The target is an HTH cro/C1-type domain-containing protein from Paracoccaceae.

Target sequence: MAKLNKYLEAAKLGQAVFSESIGVTQATVSRLARGKMVPSLELALAIEVVTNGAVPVSSWVTPQPANPSSDIIQEAS

Starting nanobody, numbered sequentially along the chain: EVQLVESGGGVVQPGGSLRLSCVASRISSRIGVMAWYRQTPGNQRDWLATILRNGGADYADSVKGRFTVSRDNAKNTVYLQMNSLRPEDTALYYCRDVDTDYWGQGTLVTVSS

Computed backbone of the complex, before any changes:
Amino acid sequence: MAKLNKYLEAAKLGQAVFSESIGVTQATVSRLARGKMVPSLELALAIEVVTNGAVPVSSWVTPQPANPSSDIIQEAS
Amino acid sequence: EVQLVESGGGVVQPGGSLRLSCVASRISSRIGVMAWYRQTPGNQRDWLATILRNGGADYADSVKGRFTVSRDNAKNTVYLQMNSLRPEDTALYYCRDVDTDYWGQGTLVTVSS
């Protein structure tokens, strides 16, 4: 679960500022960014909204394999 | 495809203020996480501020307390309010859509006595 950490680094956002934006402690954001916890559905949705989809809910529950089945389905587009 | 246009730059005396705007002009979707940078000749672009979609914002230490970023999501516009300007703030100012890595063309701010 390192996608949040990479996002925060790329966006230049401190964990303290991000935690305030989603209503949790900085310690919670640190654990999320290090992959030490999985957020509740409600928190995962809040993260997706404030990051405009860059850290989607699916990033917390499904590893990103090299070639997932959904990519094959989306090939038609 | 997104196109970002900065405006509001100009010449101002030290201690003065300017407000920059960044308008997304060809978006069918809402703007996401946005950032402001600036660049002087011969240097890399320096990060200044980032604003989340809900308005939460972070700043570089060099501008904290003097610059404020804000957004109007209905207008697909991000603003940078610059107060207490100094000559070292002279630069070309860019907005960036963090999620797509698109950049505007920049708007020039000159702070001189």

All the structures here are computer models, and every effect on binding is predicted from them rather than measured.

## Variant 1: I31->V

We begin in the nanobody's CDR1 with I31->V, which leaves predicted binding essentially unchanged. The isoleucine only grazes target N52, and valine, a carbon shorter, makes no consistent contact. There seems to be little at stake here, and the starting design remains the running best.

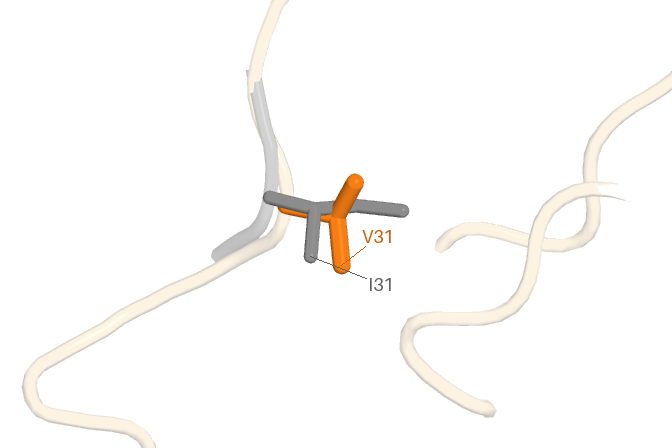
Close-up of I31->V, with no target residue near enough to draw; in the close-ups, old side chains are gray, new ones orange and target residues blue. In every panel, a dashed line is a polar contact in that particular model; some don't hold up in repeat predictions, and the text doesn't count them.

## Variant 2: N54->S

In CDR2, N54->S is predicted to weaken binding. The asparagine hydrogen-bonds to the backbone of target S21 and rests against target V50. Serine is also polar, but may be too short to do both jobs. That is an inference, since the model cannot place this variant reliably.

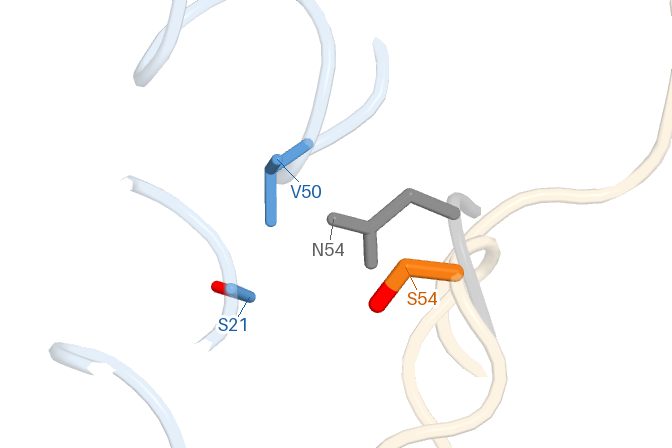
N54->S beside target S21 and V50.

## Variant 3: D58->V

Further along CDR2, D58->V brings a sharp drop in predicted binding. The aspartate lies against target L13 and V17 and hydrogen-bonds to the backbone of target G14. Valine might look suited to those hydrophobic neighbours, but its side chain cannot hydrogen-bond. No dependable pose emerges, and losing that polar anchor is one plausible cause.

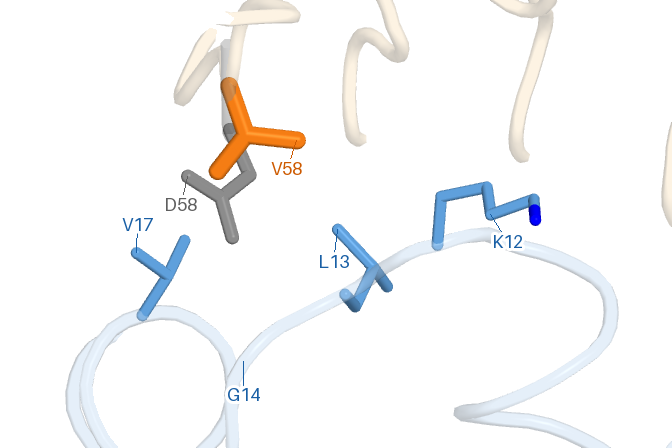
D58->V with target K12, L13, G14 and V17.

## Variant 4: V33->F

Back in CDR1, V33->F is predicted to weaken binding greatly. The valine nestles against Y7 and T51, each on a target helix. With phenylalanine, the model finds no convincing arrangement, perhaps because a space that suits valine has no room for an aromatic ring.

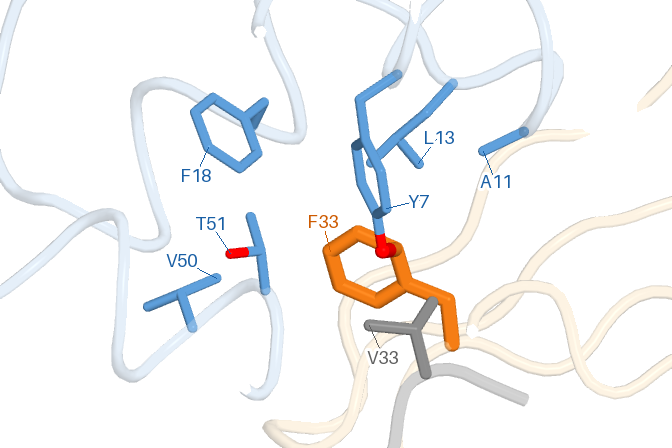
V33->F among target Y7, A11, L13, F18, V50 and T51.

## Variant 5: L52->I

Next comes L52->I in CDR2, and predicted binding weakens. The leucine meets a hydrophobic patch formed by target L13 and F18. Isoleucine has the same size but branches nearer the backbone, and its pose is uncertain. The patch probably asks for a particular shape as well as a nonpolar side chain.

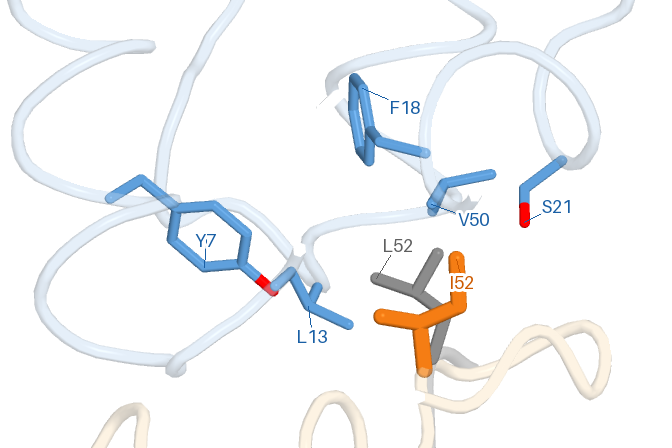
L52->I with target Y7, L13, F18, S21 and V50.

## Variant 6: L52->G

At the same position, L52->G is predicted to weaken binding severely. Glycine leaves no side chain to cover target L13 and F18, and it makes the loop more flexible. Again there is no reliable pose. Taken with isoleucine, this suggests that changing the shape of this hydrophobic contact is costly, and removing it costlier still.

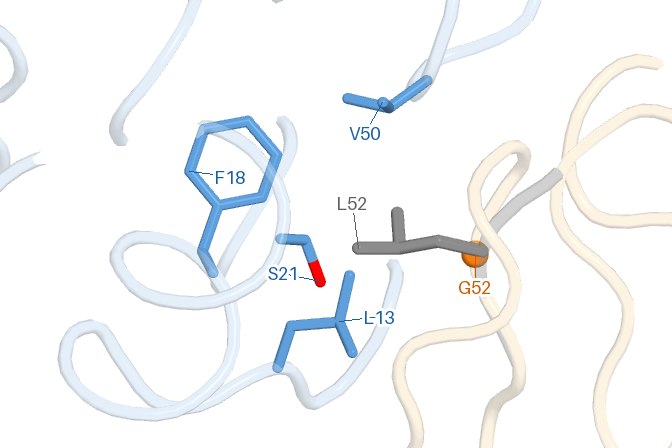
L52->G laid onto the earlier design's pose, with target L13, F18, S21 and V50.

## Variant 7: R53->L + R96->V

Now we take R53->L + R96->V, in CDR2 and CDR3, and together they are predicted to strengthen binding. R53 hydrogen-bonds to the backbone of target V49. Leucine gives that up, but keeps the backbone-to-backbone bond with target V50 and the packing against target V50 and N52. R96 only brushes target A10, and valine there has no lasting contact.

No contact is gained, so the contacts do not explain the improvement, and this variant alone cannot tell us which mutation is responsible. Both carry forward into the new running best.

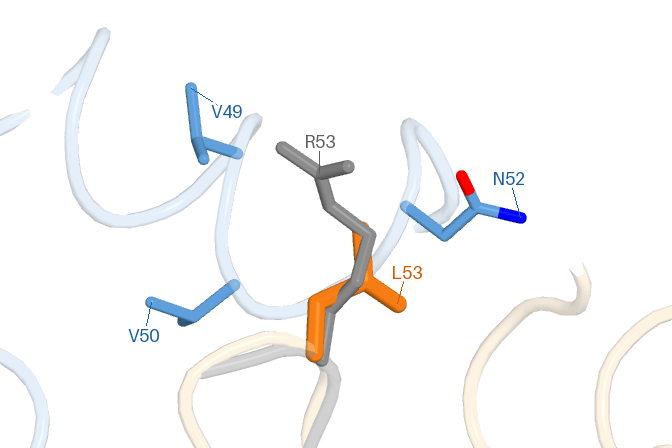
R53->L beside target V49, V50 and N52.

## Variant 8: N54->M

With N54->M, the prediction is for weaker binding. Methionine is longer and nonpolar, yet it only skims target V50, where asparagine sat snugly, and the hydrogen bond to the backbone of target S21 disappears. As with serine, the substitute seems unable to combine polar bonding with close packing.

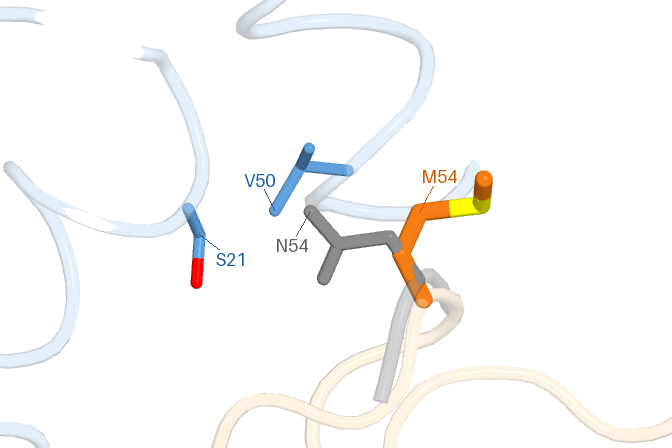
N54->M next to target S21 and V50.

## Variant 9: T50->I + D58->E

The CDR2 pair T50->I + D58->E is predicted to weaken binding substantially. Nanobody T50 hydrogen-bonds to the backbone of target A11 and lies against target A11 and L13. Isoleucine removes its hydroxyl. Glutamate keeps the charge of D58 but moves it a carbon further out, which could spoil the bond to target G14. The model gives no trustworthy pose, and either mutation, or both, could account for the loss.

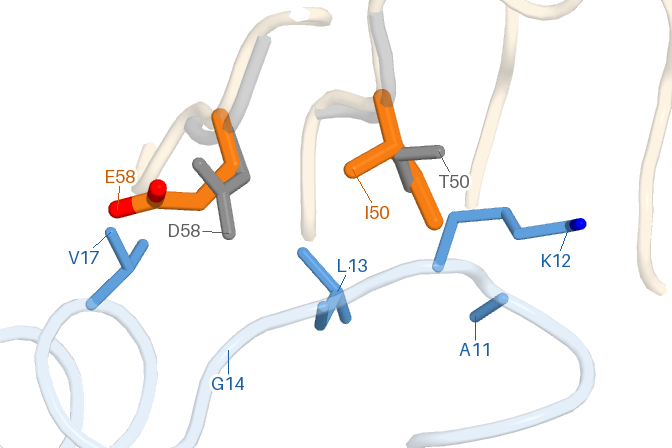
T50->I + D58->E laid onto the earlier design's pose, with target A11, K12, L13, G14 and V17.

## Variant 10: A57->K + D99->I

Predicted binding falls steeply with A57->K + D99->I. In CDR2, A57 lightly touches target V17, and lysine puts a long, charged chain in its place. In CDR3, D99 hydrogen-bonds to target N52, which an isoleucine side chain cannot do. The complex is too uncertain to read new contacts from, and we cannot separate the two effects.

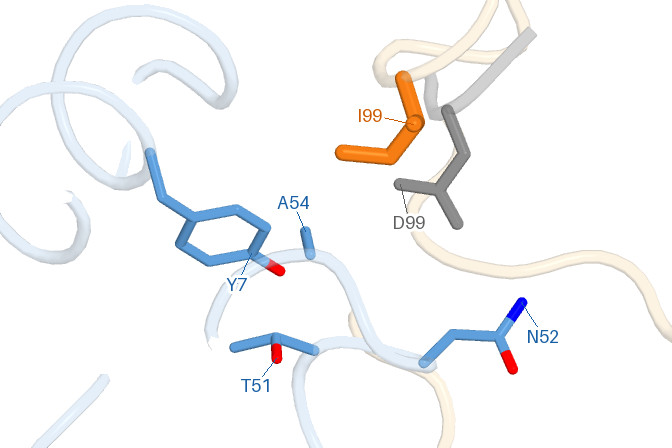
D99->I with target Y7, T51, N52 and A54.

## Variant 11: V96->R

V96->R restores the original arginine and makes no appreciable difference to predicted binding. Valine has no stable contact with the target, and arginine regains only its faint touch on target A10. Since this position matters so little, the gain in variant 7 most likely comes from R53->L. The running best keeps V96.

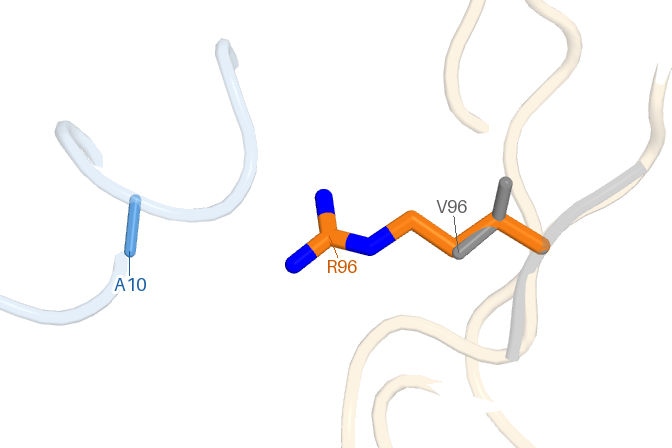
V96->R near target A10.

## Variant 12: G56->N

In CDR2, G56->N is predicted to weaken binding. Locally it looks attractive: glycine hardly reaches target S21, while asparagine hydrogen-bonds to it and presses against it. But nanobody L53 loses its backbone bond to target V50, and nanobody N54 loses its packing on that same residue. The new side chain probably shifts the loop, at a price its own contacts cannot repay.

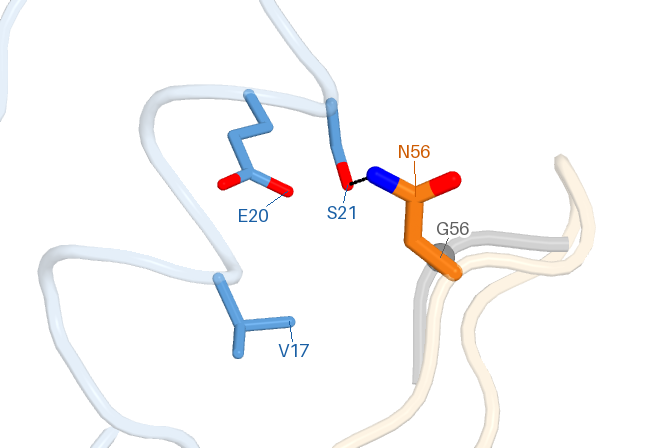
G56->N with target V17, E20 and S21.

## Variant 13: T50->R

T50->R is predicted to cause a large loss of binding. Threonine holds a small hydroxyl against the backbone of target A11, with target L13 close by. Arginine can donate hydrogen bonds too, but it is far longer and charged, and the model fails to settle on a pose. This site probably needs a compact polar group, a reading that also fits the variant containing T50->I.

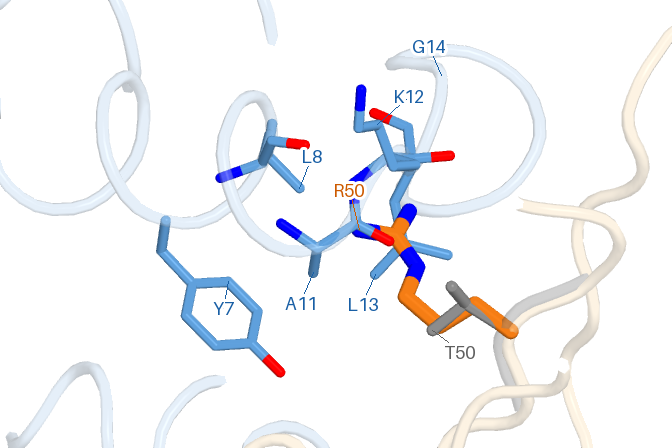
T50->R laid onto the earlier design's pose, with target Y7, L8, A11, K12, L13 and G14.

## Variant 14: V33->R

Returning to CDR1, V33->R leaves predicted binding much weaker. In the running best, the valine sits against target T51. Arginine, like phenylalanine before it, yields no credible complex. These side chains differ greatly in chemistry but are both big, so limited room is the simplest explanation.

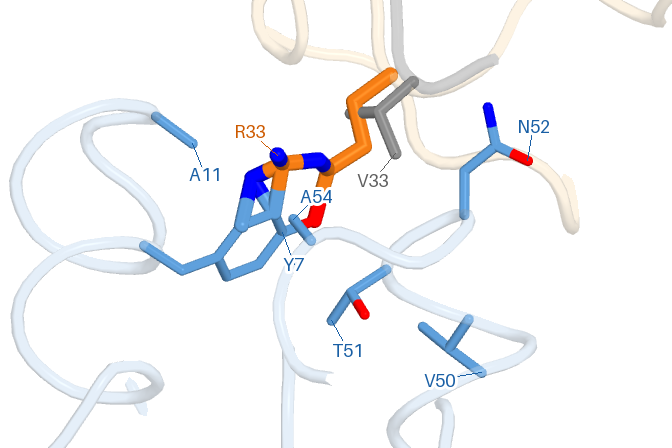
V33->R among target Y7, A11, V50, T51, N52 and A54.

## Variant 15: G32->Y + D99->S

For G32->Y + D99->S, the model predicts a major weakening of binding. G32, in CDR1, just reaches target N52, and nanobody D99 hydrogen-bonds to that same residue. Tyrosine could crowd this spot, while serine could be too short to bond across the interface. With no secure pose and two mutations at once, both remain possibilities.

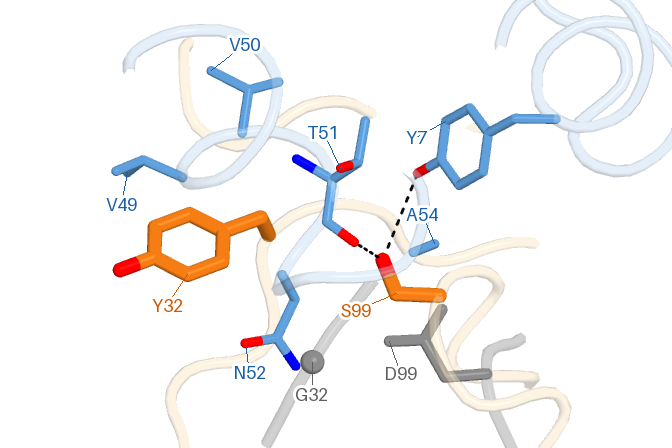
G32->Y + D99->S with target Y7, V49, V50, T51, N52 and A54.

## Variant 16: N54->S

We meet N54->S again, now with L53 and V96 in place, and again it is predicted to weaken binding. This time we can read the contacts. Serine does hydrogen-bond to target S21, but asparagine's bond to that residue's backbone is gone, as is the packing on target V50. Evidently a hydrogen bond alone does not replace the fit of asparagine.

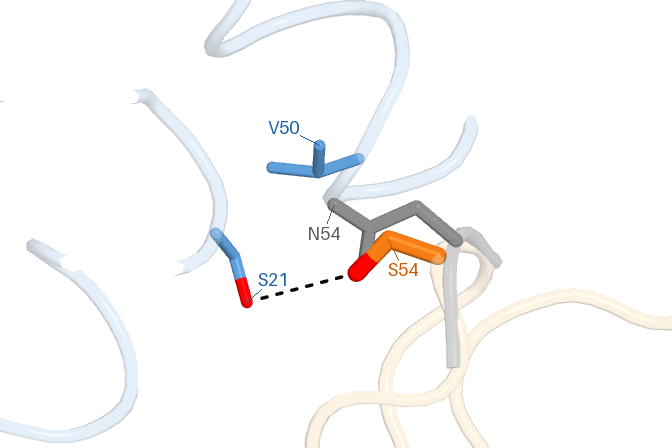
N54->S alongside target S21 and V50.

## Variant 17: D99->N

In CDR3, D99->N is predicted to strengthen binding greatly. Aspartate hydrogen-bonds to target N52, whereas asparagine bonds to target Y7 and to the backbone of target T51.

The shape hardly changes, but a charged group that only accepts hydrogen bonds becomes a neutral amide that can donate as well. That probably suits the backbone carbonyl of target T51, and a neutral group also costs less to take out of water. Isoleucine and serine remove the charge too, but lack the amide, and each came with another mutation. N99 joins the running best.

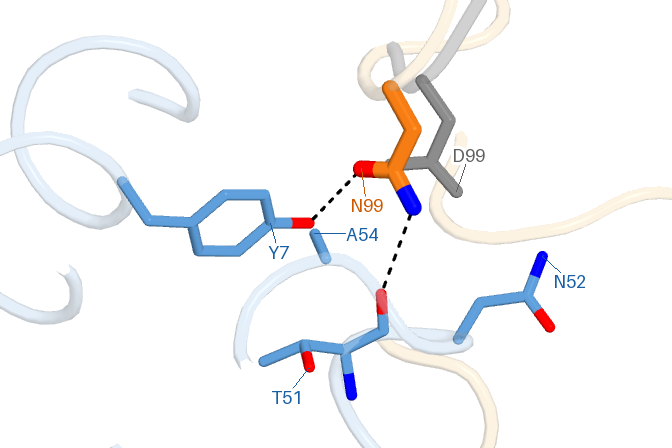
D99->N with target Y7, T51, N52 and A54.

## Variant 18: L53->T

With L53->T in CDR2, predicted binding strengthens. Threonine keeps leucine's backbone-to-backbone bond with target V50 and its packing on target V50 and N52. It adds hydrogen bonds to the backbone of target V49 and V50, near the end of a helix, where carbonyls often lack partners. The original arginine also reached target V49, so the advantage may lie in bonding from a short, uncharged side chain. T53 carries forward.

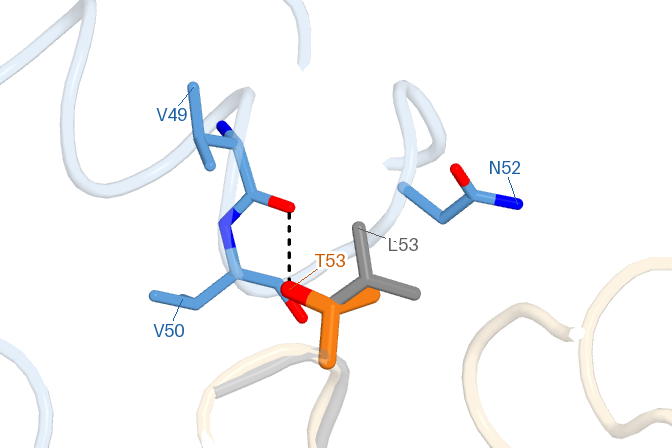
L53->T beside target V49, V50 and N52.

## Variant 19: V33->I + N99->R

The combination V33->I + N99->R is predicted to weaken binding markedly. V33 rests on target T51, and isoleucine adds a carbon where larger residues have already fared poorly. N99 now lies against target Y7 as well as bonding to it and to the backbone of target T51, and arginine may overshoot these partners. No reliable pose remains, and we cannot assign the loss to either mutation.

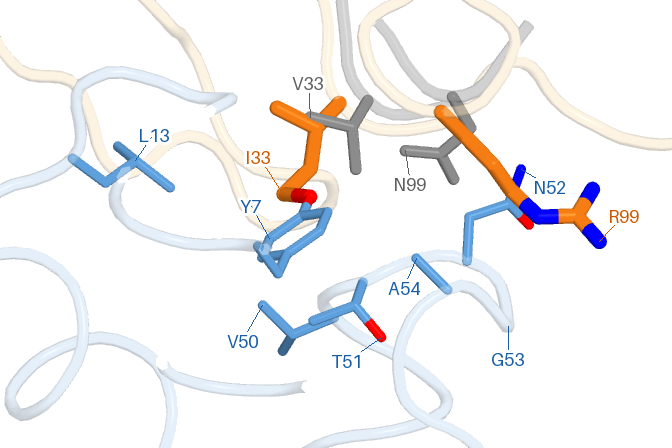
V33->I + N99->R with target Y7, L13, V50, T51, N52, G53 and A54.

## What this target wants

The best design overall is variant 18, which differs from the start by R53->T + R96->V + D99->N. It is predicted to bind far more strongly, and its interface is modelled with confidence.

Final sequence: EVQLVESGGGVVQPGGSLRLSCVASRISSRIGVMAWYRQTPGNQRDWLATILTNGGADYADSVKGRFTVSRDNAKNTVYLQMNSLRPEDTALYYCVDVNTDYWGQGTLVTVSS

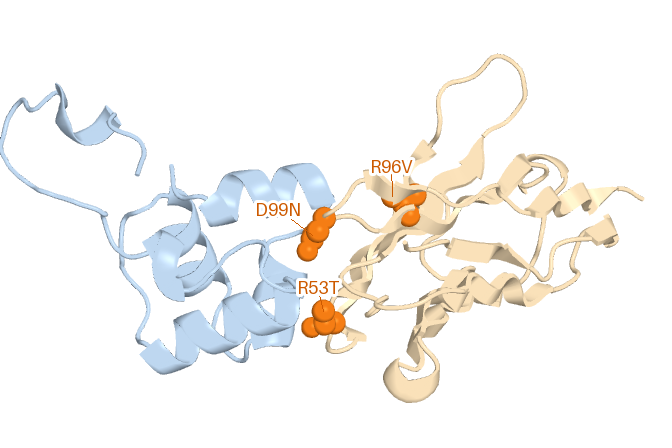
The whole final complex, with the target pale blue, the nanobody pale orange and the side chains that differ from the start as orange spheres.

The predictions favor compact polar side chains that reach the target's backbone. CDR2 supplies most of them: T50 bonds to target A11, T53 to target V49 and V50, N54 to target S21, and D58 to target G14. In CDR3, they favor a neutral amide at position 99, bridging target Y7 and the backbone of target T51.

Alongside these, the models favor closely fitted hydrophobic residues, with nanobody L52 on target L13 and F18, and a small valine at nanobody position 33 against target T51. Framework W47 lies on target K12, and CDR3 V98 on target A11, though neither is varied here. Nanobody positions 31 and 96 seem indifferent to the substitutions tried.

The predictions argue against bulky side chains at nanobody positions 33 and 50, against reshaping or removing L52, and against giving up the backbone bonds of N54 and D58. They also favor keeping G56, where a new contact comes at the expense of the loop's hold on target V50.